The target is an integron-associated effector binding protein domain-containing protein from Bacillota, possibly a single domain of it.

Target sequence: MQTIIIVLDPGELVNPDLDLRYCVPDRIAELTNDSIRDNGYDYIDTEEHKPGPLMGIWLETEDAGENWPAVLNILQMEKFRGNDLSKSAKIYISDHEADDIENCVLVYPQ

Starting nanobody, numbered sequentially along the chain: QVQLQESGGGLVQAGGSLRLSCAASGSINDGVLAGWYRQAPGKQREFVAISFDGYTDYAGSVKGRFTISRDNAKNTVYLQMNSLEPEDTAVYYCNVDVGRRDYWGQGTQVTVSA

Predicted starting complex, target first:
Amino acid sequence: MQTIIIVLDPGELVNPDLDLRYCVPDRIAELTNDSIRDNGYDYIDTEEHKPGPLMGIWLETEDAGENWPAVLNILQMEKFRGNDLSKSAKIYISDHEADDIENCVLVYPQ
Amino acid sequence: QVQLQESGGGLVQAGGSLRLSCAASGSINDGVLAGWYRQAPGKQREFVAISFDGYTDYAGSVKGRFTISRDNAKNTVYLQMNSLEPEDTAVYYCNVDVGRRDYWGQGTQVTVSA
Repeated sequence: MQTIIIVLDPGELVNPDLDLRYCVPDRIAELTNDSIRDNGYDYIDTEEHKPGPLMGIWLETEDAGENWPAVLNILQMEKFRGNDLSKSAKIYISDHEADDIENCVLVYPQ
Repeated sequence: QVQLQESGGGLVQAGGSLRLSCAASGSINDGVLAGWYRQAPGKQREFVAISFDGYTDYAGSVKGRFTISRDNAKNTVYLQMNSLEPEDTAVYYCNVDVGRRDYWGQGTQVTVSA
């Protein structure tokens, strides 16, 4: 399985609702008929990001390079808890199971 | 496992103030995200405030009126609510994320009368 990670910065959101950890991956799985599935969440704490951590939403799929544009399209077409997530989200991918963004490639924004 | 218990809700006149408390049964200090949410009857739960270390943020409808804070020694999160309006009427819930485990309190009712 390959990895797609949506990274959100709560400070860039109009509504930094932590329910995004659940409603975002759930909606993506629904719209893609489980071809892109929820693989949990975690907080990304970097020395460069202050104050506060980034929130990472992990997704799993068979081909991240093929499927990540569908994730972006969903973020562009729908609001989540009142947020347009496409305005500030970053998307990372890997061709393997990856536990952190350091082993991934940033694909959005390009 | 963390248990959360909110308190401090009640009936208050518009323009009044309340302070909500959320007591945790375990440590909530180390890199824990804490937040307050509210739900009025027939509506979706909405975000009110979050806190993480020195970071805080608020829903636009409560900015300037509400303040989230914590007392790490008491494992307690607070919401100071000033200049209350009838539209603030809701059940208020605290939420914490500890070690990537999401915990919610049972809620405390806040009712603001005109």

All structures and outcomes here are computed by a model, and none has been measured.

What happens when G99N adds a side chain to the binder's CDR3? The mutant outperforms the starting design in silico and becomes the reference. Neither glycine nor asparagine holds a steady contact with the target here, so the interface does not explain the gain. Asparagine is less flexible and may help shape the loop.

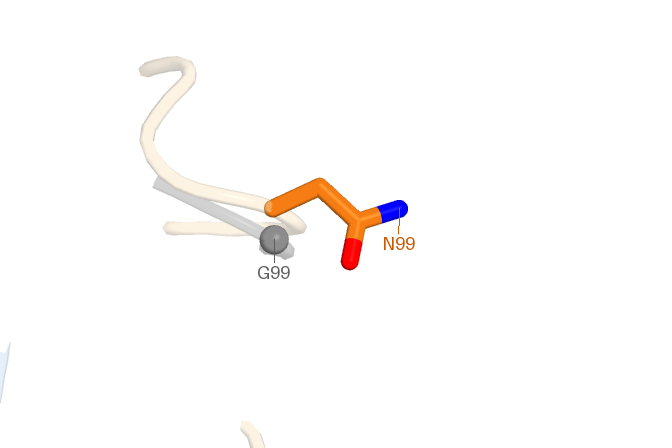
G99N, with no target residue near enough to draw; close-ups show old side chains in gray, new ones in orange and target residues in blue. Only one of the repeated predictions is pictured each time, with dashes for its possible hydrogen bonds; the discussion ignores those that don't recur across predictions.

How does the binder respond to F52L in CDR2? It underperforms by a wide margin in silico, and the reference stays. The phenylalanine rests against target P53, a favorable pairing of aromatic ring and proline. With leucine, the model cannot place the binder reliably, which suggests that the ring matters with these neighbors around it.

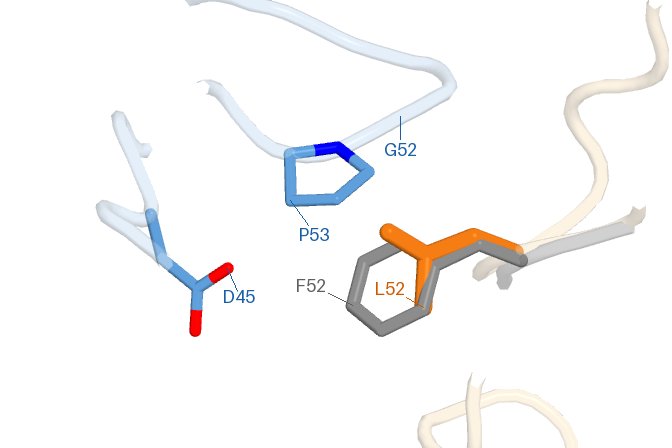
F52L laid onto the reference pose, with target D45, G52 and P53.

What if F52L comes together with L33A in CDR1, D53G in CDR2 and R100L in CDR3? This mutant far outperforms the reference in silico, and all four mutations carry forward. Binder L52 now reaches target P10 and Y43 as well as P53. Binder A33 keeps target L18 but lets go of Y43, while binder G53 grazes target P51 and P53. Binder L100 gives up arginine's salt bridge to target D42, keeps the backbone hydrogen bond to Y41, and lies along Y41, D42 and Y43.

Nearby, binder V32 meets target P53, and binder G54 and Y55 gain hydrogen bonds to the backbone of target P51 and P10, respectively. Smaller side chains may let CDR2 settle closer. No single mutation can take the credit, but the effect of F52L evidently depends on its company.

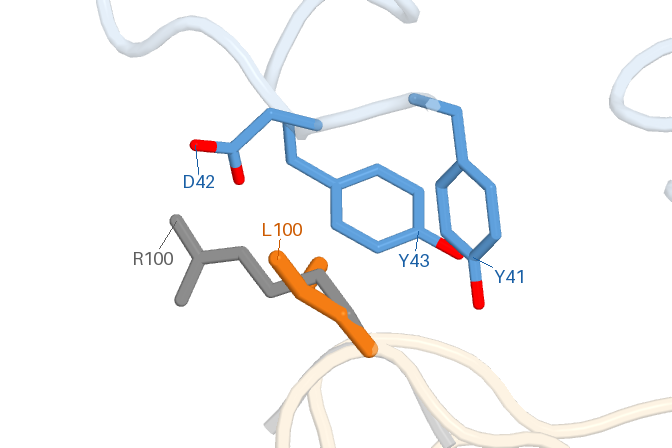
R100L with target Y41, D42 and Y43.

Does one extra carbon in CDR1, from V32I, change anything? The mutant performs about the same in silico, so valine stays. Valine touches target Y43 and P53, whereas isoleucine makes no steady contact in this mutant. Those contacts appear to contribute little.

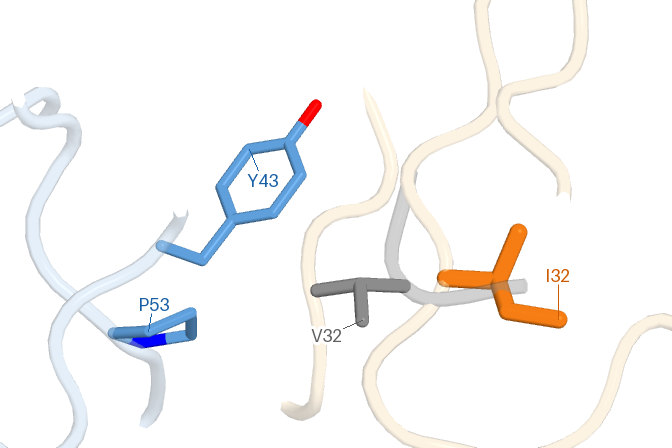
V32I with target Y43 and P53.

What comes of pairing G53L and D57N in CDR2? The pair underperforms in silico and is set aside. Binder L53 gains contact with target D45 and leans on P53, and binder N57 meets target P16 just as aspartate does. However, the backbone hydrogen bond from binder G54 to target P51 disappears, along with contacts from binder V32 and A33. Leucine may displace the loop, though the charge lost at position 57 could also matter.

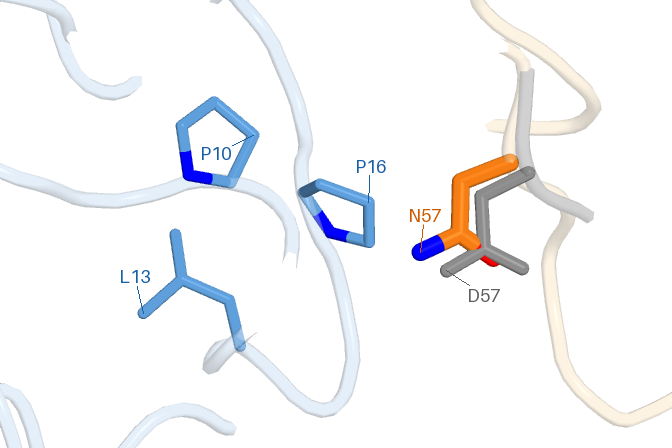
D57N with target P10, L13 and P16.

How does R101V, which removes a charge from CDR3, fare? It draws roughly level in silico, and the reference is unchanged. Arginine and valine both only skim target Y41, so this position seems peripheral. Binder V32 also loses touch with target P53, at no evident cost.

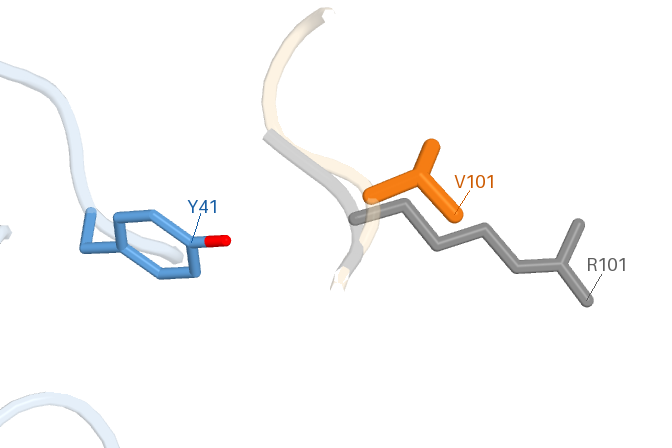
R101V with target Y41.

Where do I50L and Y55F, both in CDR2, take the design? Together they outperform the reference in silico, and both are kept. Binder L50 contacts target P16 and L18, as isoleucine does. Binder F55 stays against target P10, G11 and P51 but has no hydroxyl to bond to the P10 backbone, and binder A33 loses target L18. A closer nonpolar fit on this proline-rich surface may outweigh the hydrogen bond, but the contacts show no clear gain and neither mutation is tested alone.

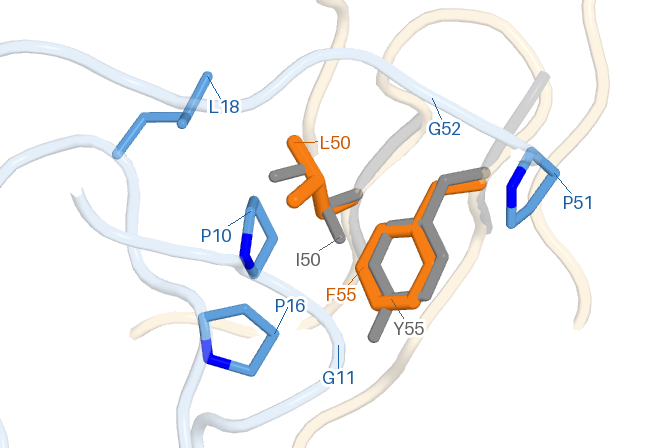
Y55F and I50L with target P10, G11, P16, L18, P51 and G52.

And what about G31A, which adds a methyl group in CDR1? The mutant outperforms in silico and takes over as the reference. Neither residue steadily touches the target, so contacts offer no explanation. As at position 99, replacing glycine may restrain a flexible loop.

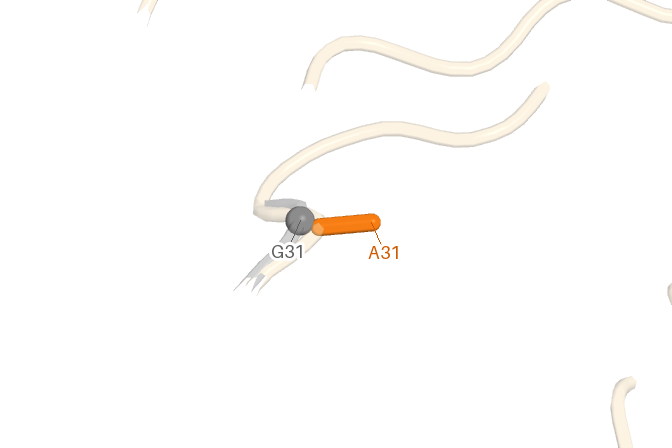
G31A, with no target residue near enough to draw.

What follows from L52R, G53S and A59L in CDR2, plus D97L in CDR3? The mutant badly underperforms in silico and is discarded. It has no dependable predicted placement, so we can only reason from the reference. There, binder D97 forms a salt bridge with target R21 and hydrogen bonds with Y41 and Y43, none of which a leucine side chain can make. L52R also brings charge to a largely nonpolar patch. Either could hurt, and the changes at the lightly engaged positions 53 and 59 cannot be excluded.

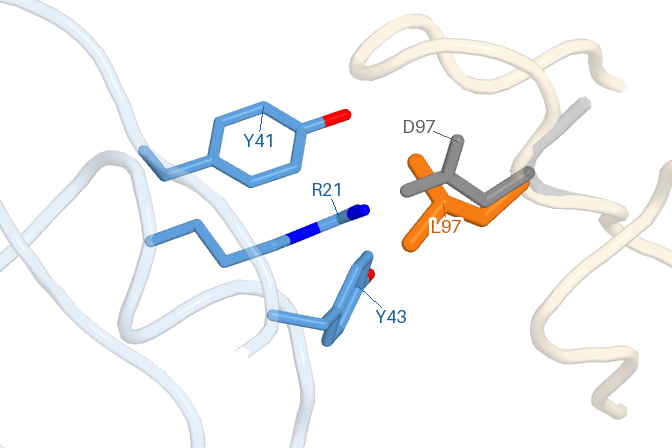
D97L laid onto the reference pose, with target R21, Y41 and Y43.

What does D97F do by itself? It underperforms heavily in silico, so aspartate stays. The ring still lies against target Y41 and Y43, but the hydrogen bonds to both and the salt bridge to R21 are gone. Binder L100 also loses its backbone bond to Y41, and framework Y37 its bond to target D17. New links from binder R45 to target D19 and from binder N95 to target R21 do not compensate. This single mutation suggests that the site needs a compact, charged hydrogen bond acceptor.

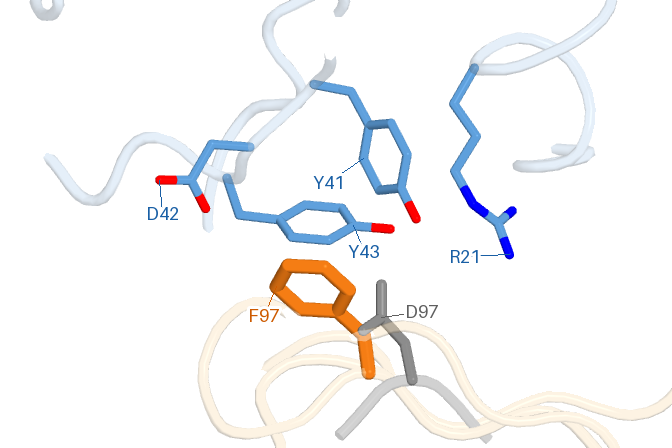
D97F with target R21, Y41, D42 and Y43.

How do V32R in CDR1 and G54A, F55L and A59V in CDR2 add up? The result is about even in silico, and none is retained. Binder R32 keeps target Y43 and adds a salt bridge to D45. Binder A54 preserves the backbone bond to target P51, and binder L55 adds another while losing P16. Position 59 still only brushes target N15. Gains and losses may cancel, so extra bonds need not mean stronger predicted binding.

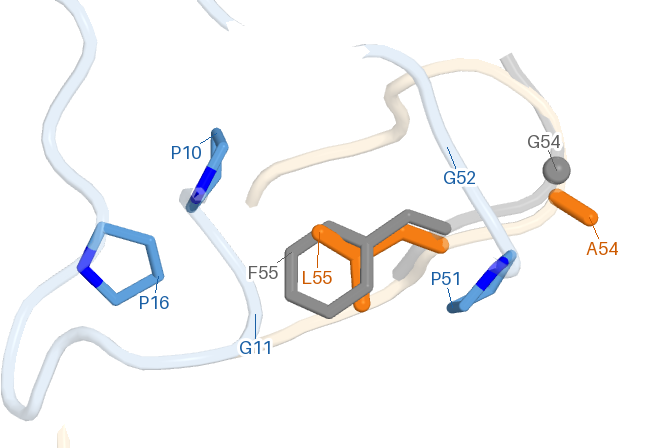
F55L and G54A with target P10, G11, P16, P51 and G52.

What is the effect of N29S and V32I in CDR1 with L50I and D57N in CDR2? This set underperforms in silico, leaving the reference in place. Position 29 stays clear of the target, binder I32 touches target Y43 and P53, and binder N57 keeps target P16. Binder I50 holds target L18 but loses P16, and the hydrogen bonds from binder Y37 to target D17 and binder G54 to target P51 vanish. Both mutants carrying D57N lose that P51 bond and underperform, although neither isolates the mutation.

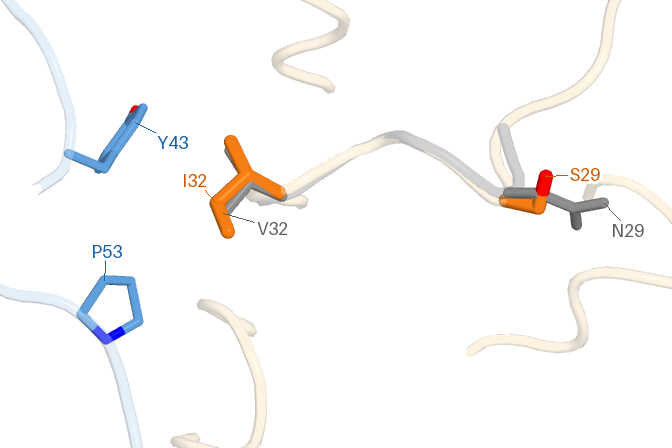
V32I and N29S with target Y43 and P53.

Suppose we make V32P in CDR1 and L52G, G53I and F55W in CDR2: what then? The mutant underperforms sharply in silico and is dropped, with no trustworthy predicted arrangement on the target. Glycine removes the binder side chain that spans target P10, Y43 and P53, while positions 53 and 55 grow bulkier and proline constrains CDR1. Any of these could spoil the fit.

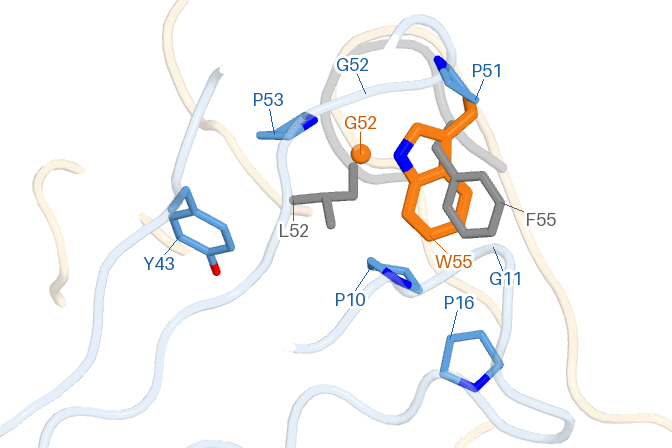
F55W and L52G with target P10, G11, P16, Y43, P51, G52 and P53.

What does R101L do in CDR3? It roughly matches the reference in silico and is not adopted. Leucine, like arginine and valine, makes only glancing contact with target Y41. A salt bridge appears between framework R45 and target D19 without an evident benefit.

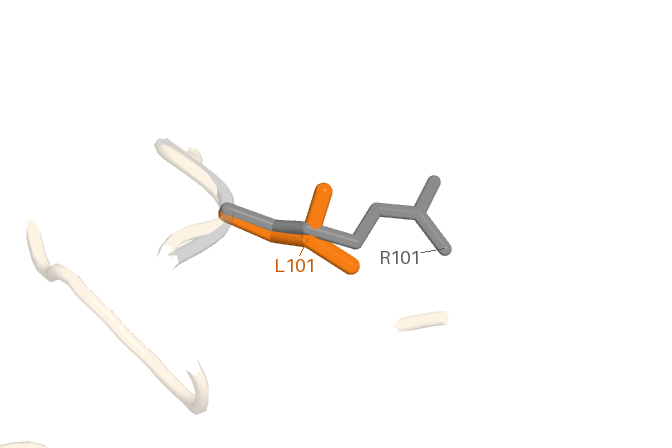
R101L, with no target residue near enough to draw.

How does the design take V32A in CDR1, F55Y in CDR2, and N95G and D97Q in CDR3? It underperforms by a long way in silico, and the reference stands. The model finds no convincing placement. Glutamine can form hydrogen bonds, but it is longer than aspartate and has no charge to pair with target R21. That makes D97Q a plausible cause, especially as earlier references accommodate tyrosine at 55, though the trimmed side chains at 32 and 95 may contribute.

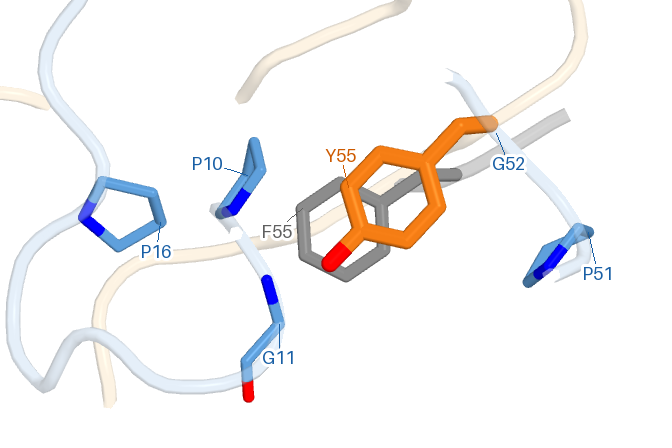
F55Y with target P10, G11, P16, P51 and G52.

What happens with L50Y, L52K and D57K in CDR2 alongside D97S in CDR3? In silico the mutant greatly underperforms and is rejected. Its position on the target is uncertain. Serine lacks the charge that pairs with target R21, two lysines arrive where the reference meets target prolines, and tyrosine may crowd target P16 and L18. These effects cannot be separated.

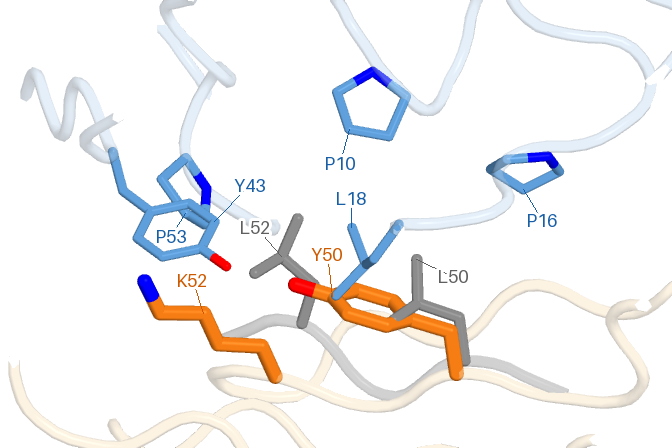
L52K and L50Y laid onto the reference pose, with target P10, P16, L18, Y43 and P53.

And if we combine V32T in CDR1, L52W and F55V in CDR2, and L100H in CDR3? The mutant underperforms severely in silico, so nothing carries forward. Without a reliable predicted complex, the causes are conjecture. Tryptophan may be too large between target P10, Y43 and P53, and valine too short to cover P10, G11, P16 and P51. Threonine and histidine also add polarity beside target Y43.

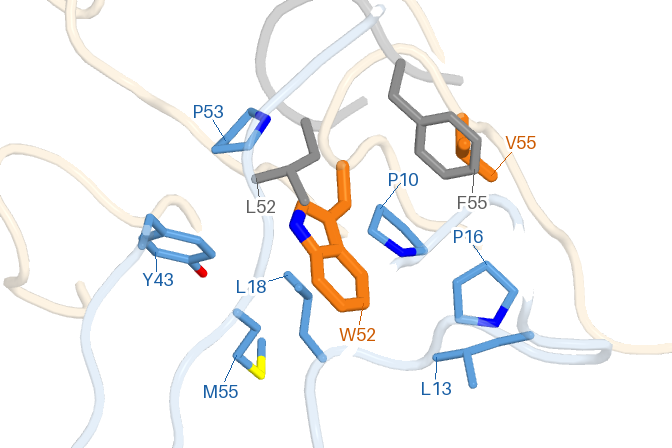
L52W and F55V with target P10, L13, P16, L18, Y43, P53 and M55.

The best design is therefore the reference established by G31A, which also carries L33A, I50L, F52L, D53G, Y55F, G99N and R100L. It far outperforms the starting nanobody in silico, and its interface is predicted with confidence.

Its sequence: QVQLQESGGGLVQAGGSLRLSCAASGSINDAVAAGWYRQAPGKQREFVALSLGGFTDYAGSVKGRFTISRDNAKNTVYLQMNSLEPEDTAVYYCNVDVNLRDYWGQGTQVTVSA

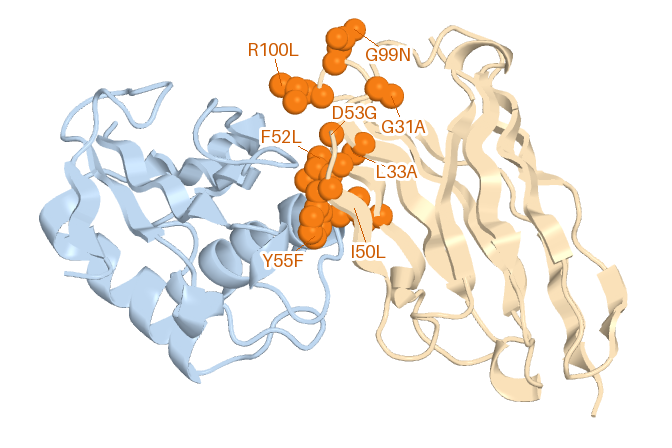
The whole final complex, with the target in pale blue, the binder in pale orange and side chains that differ from the start as orange spheres.

What does this target want from a binder? The predictions favor a polar anchor in CDR3, above all binder D97, which engages target R21, Y41 and Y43. Beside it, binder D102 pairs with target R21 and hydrogen bonds to Y22, though it is never varied. Binder L100 supplies a nonpolar side chain along target Y41 to Y43 and a backbone bond to Y41.

In CDR2, the predictions favor moderately sized hydrophobic residues: binder L50 against target P16 and L18, L52 against P10, Y43 and P53, and F55 over P10, G11, P16 and P51. Leucine at 52 is favored only in combination, here with small residues at 33 and 53 and leucine at 100. Binder G54 bonds to the backbone of target P51, and binder D57 meets target P16. From the framework, Y37 hydrogen bonds to target D17 and L18, while F47 covers N15 to D17.

Away from the interface, the predictions prefer binder A31 and N99 to glycine, and positions 32 and 101 tolerate some variety. They argue most clearly against replacing D97. Charge or extremes of size at 52, bulk at 53 and loss of the acid at 57 also look unfavorable, though that evidence comes only from combined mutations.